Designing a minibinder for sarcosine oxidase subunit gamma

The site on this target, sarcosine oxidase subunit gamma from Rhodobacterales, is a helical surface where nonpolar side chains lie among lysines, acids and asparagines. A binder has to cover the greasy parts without leaving their charged and polar neighbours buried and unpaired. None of these binders has been made or assayed, and all structures and binding effects are computed.

Target sequence: MGNIKVNVVRKFKSDIEVKEHEDFGIISIRHKIKGSLSKKNLTDIIGSKLPKTNEILFLKKGCLAWMSNDEMWFIFSKSEPKKTINVLTNEIQMLNGLTVDISDSRIVFSLRGVLWRNVLAKGSPANLSDNSLKSGIIRRTRLGLVPVAIWCQDKENAFVICNRSVRDYVFNWLETASLRGSVPAFH

Starting binder, 69 residues: MKEKVEKLLEKMMEYFKGDPEYYEKVERAARFYKKMLKFYGEDDEDFLELYLSFLKRFFRIMKEELARR

This is the structural model for those sequences.
């Protein structure tokens, strides 16, 4: 990640520490493997292998997340030089890929603490166990009533992405679910 | 660095002059280059390095694609 930390909008600390961030950039890359935009050409452009199903790759300049069979997200600090991002997106577009900057429509939450799986389990139907949501895995699921994407950095660190329109719902949900002594007894 | 980028664009235009589809792609790349050069300045070596690297990959990819037809 270039040179600057992401700005924190809101935060709390309870069973886990949660921070709401606005300074992540997200480029959605939609691709079909035909014509100029082959898997090989994409790896050459990005300088990295492509994520496999449910994989998120941690790169020097950011993360490359699998979202669906034909969509991945490049997630980066907004401190990354704009010309680097502009050249990358132009390169993909010239090969008939579709890139969309969705940074302004998404909010990223960072969750820190050994109990992050327990907190999320209160409202997500996804299997959040160490074997299912391990480091380098991303899942699209729900948190309470709203869709989210969740990925595991390591045993103590996870991230949640939601639509900007539901940021208050997600923040309040995380705060309530994180209240001390509210973690389910099944662990 | 500017000179290297412009020489490569000229080489690509000559290479694809008989292929209207590919020639149009090179023209679009040239227009993007000129647009960004106005925005960043003609002496922006970081942009020029990034763009030269892109053009080399782009040229290789288009040559490979044409060869498969």
């Amino acid at each position: 990640m270039g040179n600057i930390k992401v700005n924190v909008v809101r935060k709390f600390k309870s069973d886990i520490e949660v921070k709401e961030h606005e300074d992540f950039g997200i480029i959605s890359i939609r691709h079909k493997i035909k014509g100029s935009l082959s898997k090989k050409n994409l790896t050459d452009i990005i300088g990295s292998k492509l994520p496999k199903t449910n994989e998120i790759l941690f790169l020097k300049k950011g993360c490359l997340a699998w979202m669906s069979n034909d969509e991945m997200w490049f997630i980066f600090s907004k401190s990354e030089p704009k010309k680097t991002i502009n050249v990358l997106t132009n390169e993909i577009q010239m090969l008939n890929g579709l890139t969309v900057d969705i940074s302004d429509s998404r909010i990223v939450f960072s969750l820190r603490g050994v109990l992050w799986r327990n907190v999320l389990a209160k409202g997500s139907p996804a299997n959040l166990s160490d074997n299912s949501l391990k480091s380098g895995i991303i899942r699209r699921t729900r948190l309470g009533l709203v869709p989210v994407a969740i990925w595991c950095q390591d045993k103590e660190n996870a991230f949640v992405i939601c639509n900007r329109s539901v940021r208050d719902y997600v923040f309040n949900w995380l705060e309530t679910a994180s209240l001390r002594g509210s973690v389910p007894a099944f662990h | 660095m500017k000179e290297k980028v412009e020489k490569l664009l000229e080489k690509m235009m000559e290479y694809f002059k008989g292929d209207p589809e590919y020639y149009e792609k090179v023209e679009r790349a040239a227009r993007f280059y000129k647009k960004m050069l106005k925005f960043y300045g003609e002496d922006d070596e970081d942009f020029l390095e990034l763009y030269l690297s892109f053009l080399k990959r782009f040229f290789r990819i288009m040559k490979e694609e044409l060869a498969r037809r």

The starting binder, which is the first working design, meets the target mainly through its second and third helices. Helix 2 lies against target Lys83, Asn86, Asn90 and Met94. Helix 3 runs from target Lys83 and Val87 past Glu91 and Leu95 to the region around Asn41 and Asp44. Each design adds mutations to the working design and is compared with it.

Design 1. The binder with Phe58His and Glu65Met is predicted to bind the target less avidly than the working design. In the starting binder, Phe58 rests on target Met94 and Leu95, while Glu65, further along helix 3, hydrogen bonds to the side chain and backbone of target Ser36. Histidine brings polarity to a greasy patch, and methionine cannot reproduce those hydrogen bonds. Either could be responsible, but the variant has no reliable bound model to inspect. Both mutations are discarded.

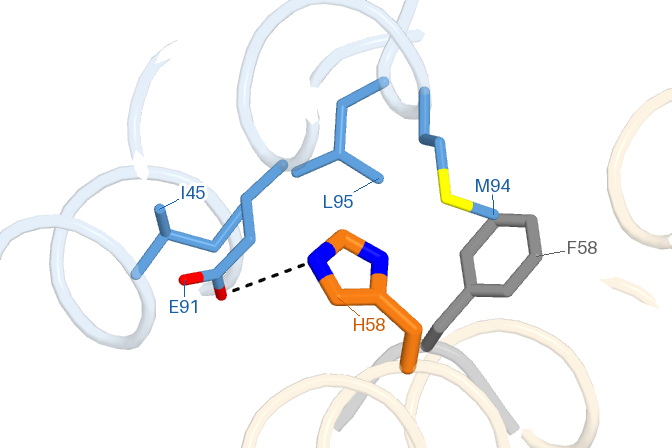
Phe58His near target Ile45, Glu91, Met94 and Leu95, with the old side chain in gray, the new one in orange and target residues in blue. The close-ups each come from a single predicted structure, whose polar contacts are dashed; the text counts only contacts that most of the models share.

Design 2. The Arg28Pro, Phe58Met and Ile61Ser variant is one to drop, with weaker predicted binding. Binder Arg28 and Phe58 both lean on target Met94, and Ile61 sits against target Asn41 and Leu95. Proline tends to disrupt a helix, and serine offers much less nonpolar surface than isoleucine, so there are plausible causes besides the methionine. The model does not settle on a placement, and the effects cannot be separated.

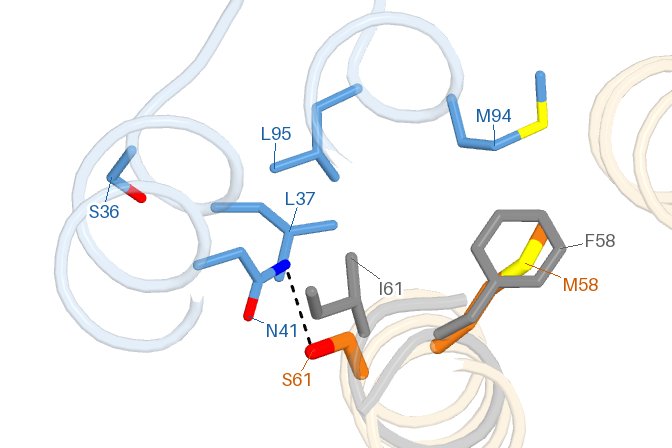
Ile61Ser and Phe58Met with target Leu37, Asn41, Met94 and Leu95.

Design 3. With Arg28Ile, Leu50Trp and Phe58Ile, the modelled association with the target seems to deteriorate. Leu50, on helix 3, fits against target Lys83, Thr84 and Val87, where tryptophan may be too bulky. The isoleucines replace side chains that touch target Met94 with shorter ones that branch close to the backbone. These are only possibilities, since the docking is uncertain. The working design is unchanged.

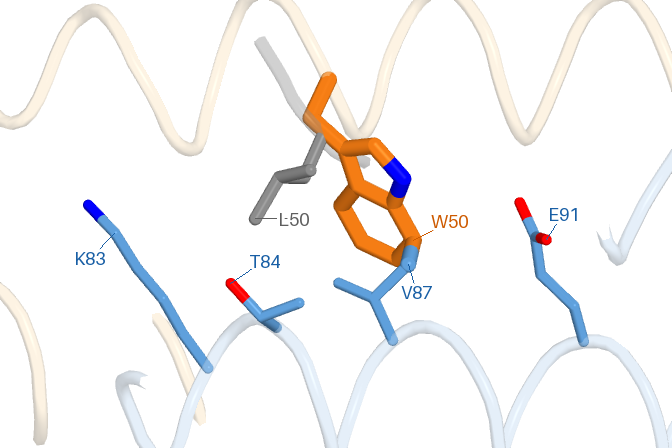
Leu50Trp beside target Lys83, Thr84, Val87 and Glu91.

Design 4. The read on Phe54Ile with Arg57Tyr is a probable loss in predicted affinity. Binder Phe54 lies across target Glu91 and Met94. One helical turn away, Arg57 forms a salt bridge with the same Glu91 and reaches target Asp44 and Ile45. Tyrosine takes the positive charge away from these acids, which is a reasonable suspect, although the isoleucine may also contribute. No trustworthy complex emerges, and the pair is set aside.

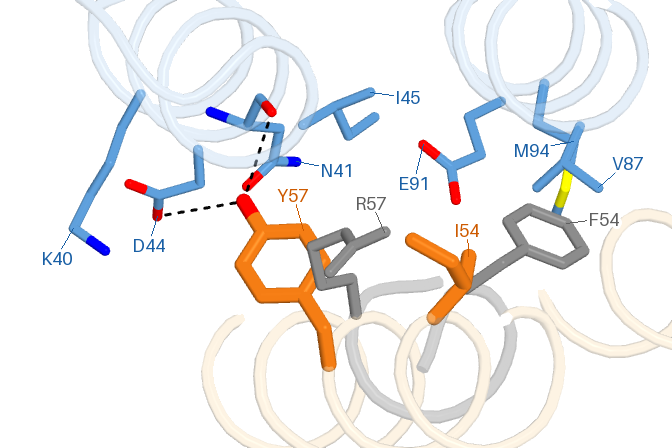
Arg57Tyr and Phe54Ile among target Asp44, Ile45, Glu91 and Met94.

Design 5. The binder with Phe58Leu is expected to bind more avidly than the working design. Leucine only grazes target Met94 and Leu95, where phenylalanine packs against both, but Lys25 on binder helix 2 now reaches Met94. The smaller side chain may let the helices seat more comfortably. The histidine, methionine and isoleucine tried here all come with other mutations, so they do not show that only leucine fits. Phe58Leu enters the working design.

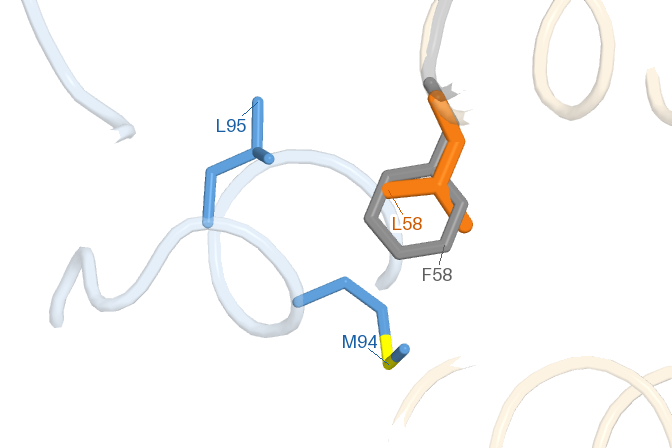
Phe58Leu next to target Met94 and Leu95.

Design 6. The Tyr51Phe and Ile61Phe variant is dropped, as it is computed to bind worse. Both positions are on helix 3, with Tyr51 against target Val87 and Ile61 against target Asn41 and Leu95. The first mutation removes only a hydroxyl, while the second introduces a broad ring that could crowd the interface. With no dependable arrangement for the complex, neither can be singled out.

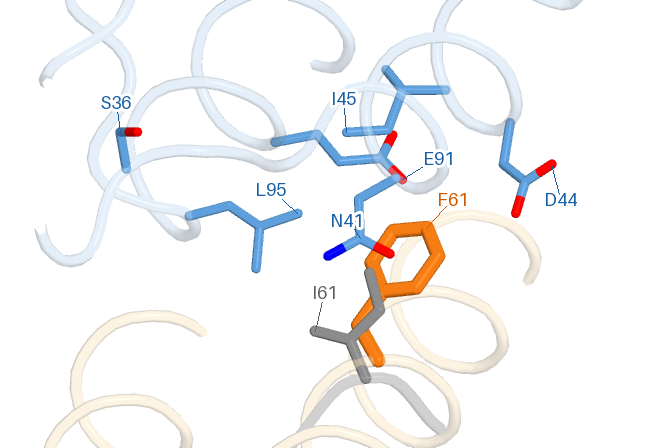
Ile61Phe with target Asn41, Asp44, Ile45 and Leu95.

Design 7. With Phe32Leu and Arg57Ser, the predicted association deteriorates sharply. Phe32, on helix 2, lays its ring against target Asn90, and leucine lacks that flat face. Serine has neither the charge to pair with target Glu91 nor arginine's reach toward Asp44 and Ile45. Each helix thus probably loses a useful contact, though the variant's own binding mode is unresolved. Neither mutation is kept.

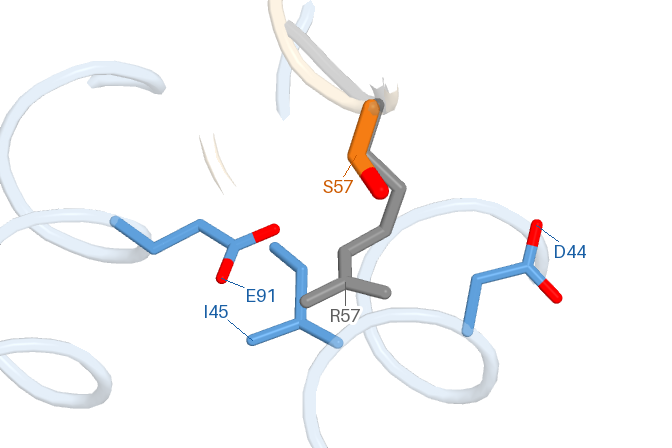
Arg57Ser, with the variant overlaid on the earlier design's pose, near target Asp44, Ile45 and Glu91.

Design 8. Lys25Leu probably brings a loss in computed affinity. Leucine touches target Met94 just as the lysine does, while on the other helix, binder Arg57 loses its packing against target Asp44. A more hydrophobic side chain is apparently no advantage here, even beside a methionine. The local contacts do not explain the loss, and Lys25 stays.

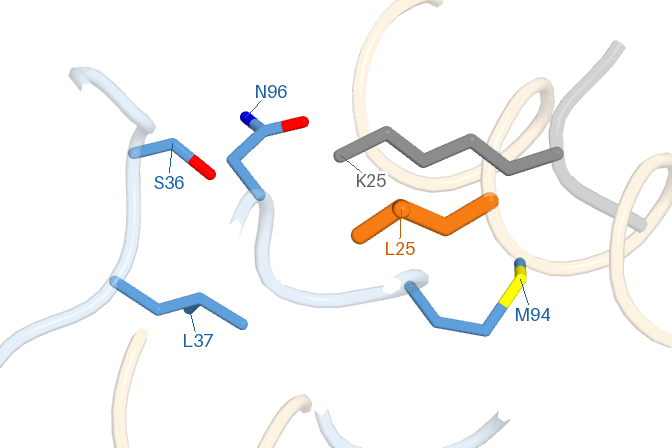
Lys25Leu near target Leu37, Met94 and Asn96.

Design 9. The binder with Met36Arg and Phe54Ser is predicted to bind far more avidly than the working design. Binder position 36, on helix 2, only brushes target Asn86 with either side chain. At position 54, a ring pressed against target Glu91 gives way to a hydroxyl that hydrogen bonds to it. Elsewhere, binder Lys25 gains a hydrogen bond to the backbone of target Met94, Phe32 reaches Val87, and Leu58 settles against Glu91. A small polar partner plausibly suits the carboxylate better than phenylalanine or the isoleucine of design 4, and may allow a closer fit. Serine is never tried alone, however, so the gain belongs to the pair, and both are carried forward.

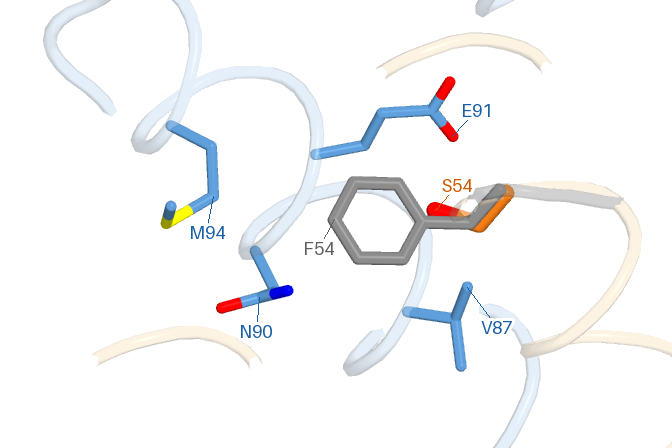
Phe54Ser with target Val87, Asn90, Glu91 and Met94.

Design 10. The Asp46Glu variant shows no clear gain or loss in predicted binding. Aspartate at this helix 3 position hardly reaches target Lys83, whereas the longer glutamate packs against it and forms a salt bridge. That lysine already pairs with the binder's own Asp44 in the starting and final models, so another acid may have little to add. The working design keeps Asp46.

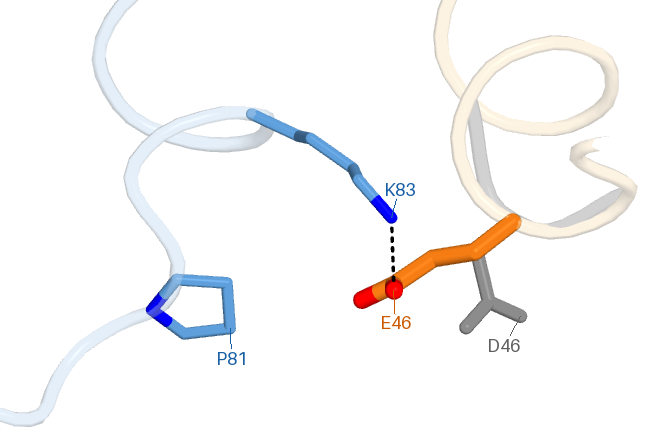
Asp46Glu beside target Pro81 and Lys83.

Design 11. With Glu21Arg and Arg57Ile, the modelled association seems to deteriorate severely. Position 21, on helix 2, makes no lasting contact with the target as either residue. At position 57, the salt bridge to target Glu91 and the packing on target Asp44 disappear, leaving isoleucine in faint contact with Ile45. The lost arginine is the likelier cause, in line with designs 4 and 7, although the charge reversal at position 21 could act indirectly. Both mutations are rejected.

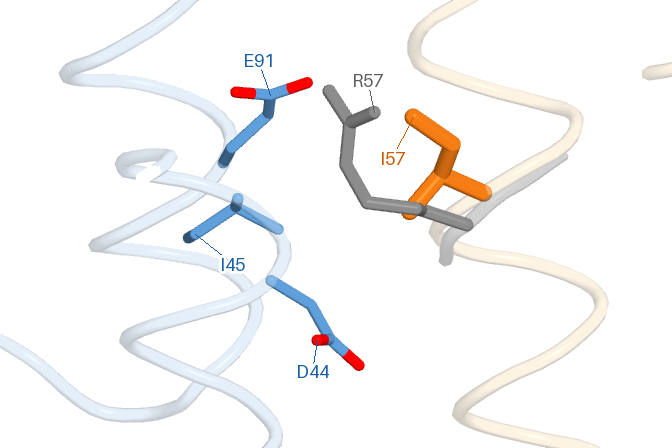
Arg57Ile near target Asp44, Ile45 and Glu91.

Design 12. The read on Ala29Ile with Ile61His is a large loss in predicted affinity. On helix 2, isoleucine packs against target Met94, which alanine scarcely reaches. Histidine keeps the contacts with target Asn41 and Leu95 and adds hydrogen bonds to Asn41 and Asp44. Binder Arg60 also moves away from the like charge of target Lys40. Against these apparent benefits, binder Lys25 stops packing on Met94 and Tyr51 leaves Val87. The new side chains may make their contacts at the expense of the overall fit, and neither is retained.

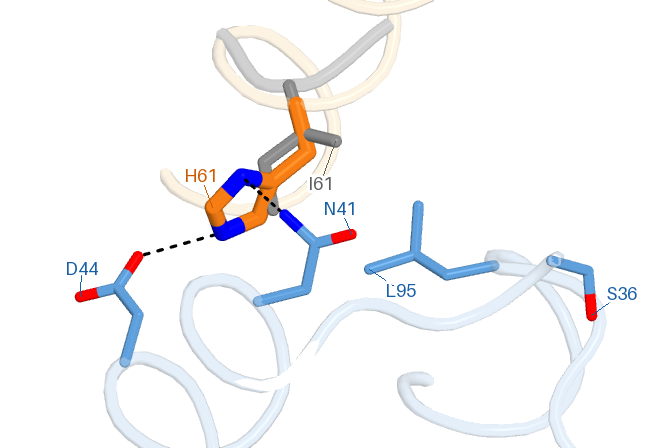
Ile61His with target Ser36, Asn41, Asp44 and Leu95.

Design 13. The binder with Phe32Gln is expected to bind much less avidly than the working design. The phenylalanine ring now spans target Asn86, Val87 and Asn90, while glutamine only skims Asn90 and Met94. The effect spreads, as binder Phe47 and Tyr51 both lose Val87 and Lys25 loses its packing on Met94. This suggests that the ring helps position both helices. The working design keeps Phe32.

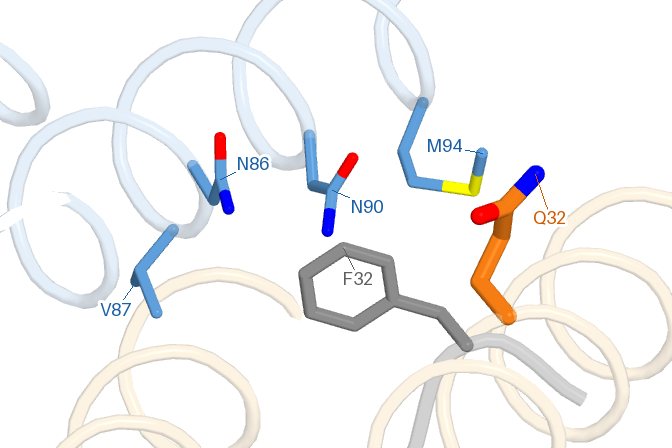
Phe32Gln among target Asn86, Val87, Asn90 and Met94.

Design 14. The Phe32Ile variant is dropped, with far weaker predicted binding. Isoleucine packs on target Met94 instead of covering Asn86, Val87 and Asn90. Binder Arg36 picks up Asn86, but Lys25, Phe47 and Tyr51 lose the same contacts as in design 13. Since polar and aliphatic replacements both fail in isolation, the ring's size and flat shape probably matter more than hydrophobicity alone. The leucine of design 7 fits this reading.

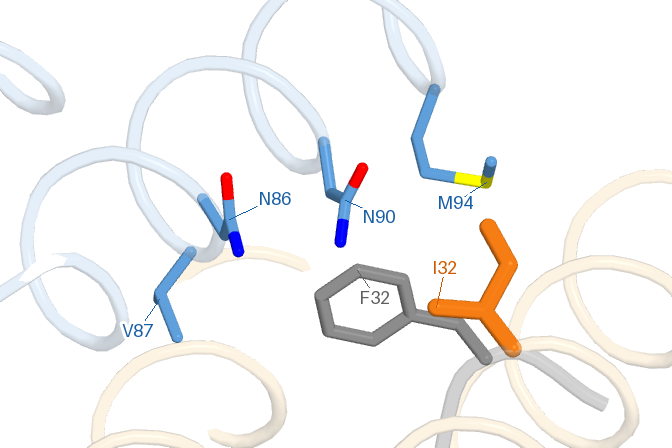
Phe32Ile among target Asn86, Val87, Asn90 and Met94.

Design 15. With Asp19Asn, Ala29Gln and Met62Phe, the predicted association improves. Position 19 is in a binder loop and has no stable target contact before or after. Gln29 packs on target Met94 and hydrogen bonds to Asn90, something neither alanine nor the isoleucine of design 12 can do with its side chain. Phe62, on helix 3, also reaches Met94, where the methionine it replaces makes no persistent contact. Binder Ile61 gains target Ile45, while packing is lost between binder Lys25 and Met94, Phe32 and Asn86, and Tyr51 and Val87. Fuller coverage of Met94 and the new hydrogen bond may outweigh those losses, but the credit cannot be divided. All three mutations are kept.

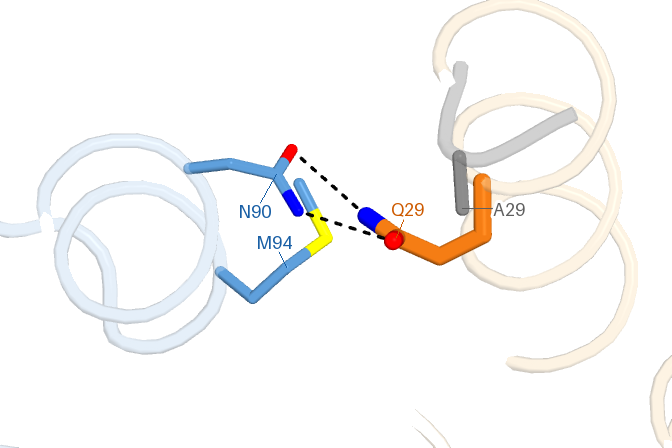
Ala29Gln beside target Asn90 and Met94.

Design 15 is the best overall. It carries Asp19Asn, Ala29Gln, Met36Arg, Phe54Ser, Phe58Leu and Met62Phe, has a confidently modelled interface, and is predicted to bind far better than the starting binder.

Final binder: MKEKVEKLLEKMMEYFKGNPEYYEKVERQARFYKKRLKFYGEDDEDFLELYLSSLKRLFRIFKEELARR

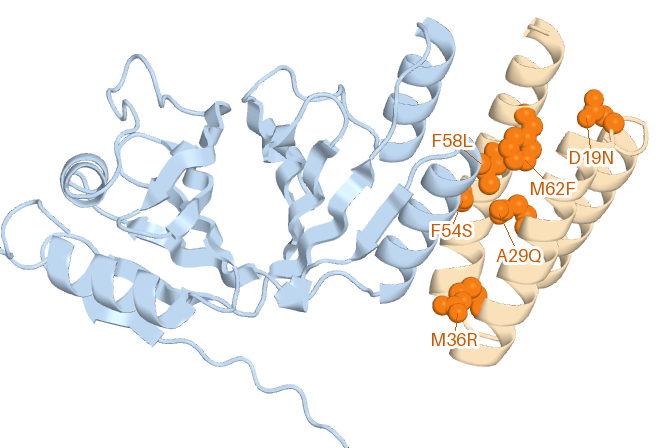
The whole final complex, with the target in pale blue, the binder in pale orange and side chains that differ from the start as orange spheres.

For this target, the predictions favor an aromatic ring at binder position 32, facing target Asn90, and polar partners for target Glu91: a long, positive Arg57 and a small, hydrogen-bonding Ser54. The evidence for Phe32 is direct, while that for the other two comes from combined mutations. Around target Met94, they favor leucine over phenylalanine at position 58 and lysine over leucine at 25, with Arg28, Gln29 and Phe62 completing the cover. A compact nonpolar side chain such as isoleucine appears to suit position 61, by target Asn41 and Ile45.

The rest of the final model has binder Phe47 and Leu50 on target Val87, Tyr40 hydrogen bonded to target Asn86, and Arg68 against target Leu37. Salt bridges link binder Asp44 to target Lys83, binder Arg60 to target Asp44, and binder Glu64 to target Lys40. The predictions argue against removing the ring at 32 or the charge at 57 and, more tentatively, against rings at 61. They also give little reward for an extra salt bridge to Lys83, or for new local contacts that come with a poorer fit elsewhere.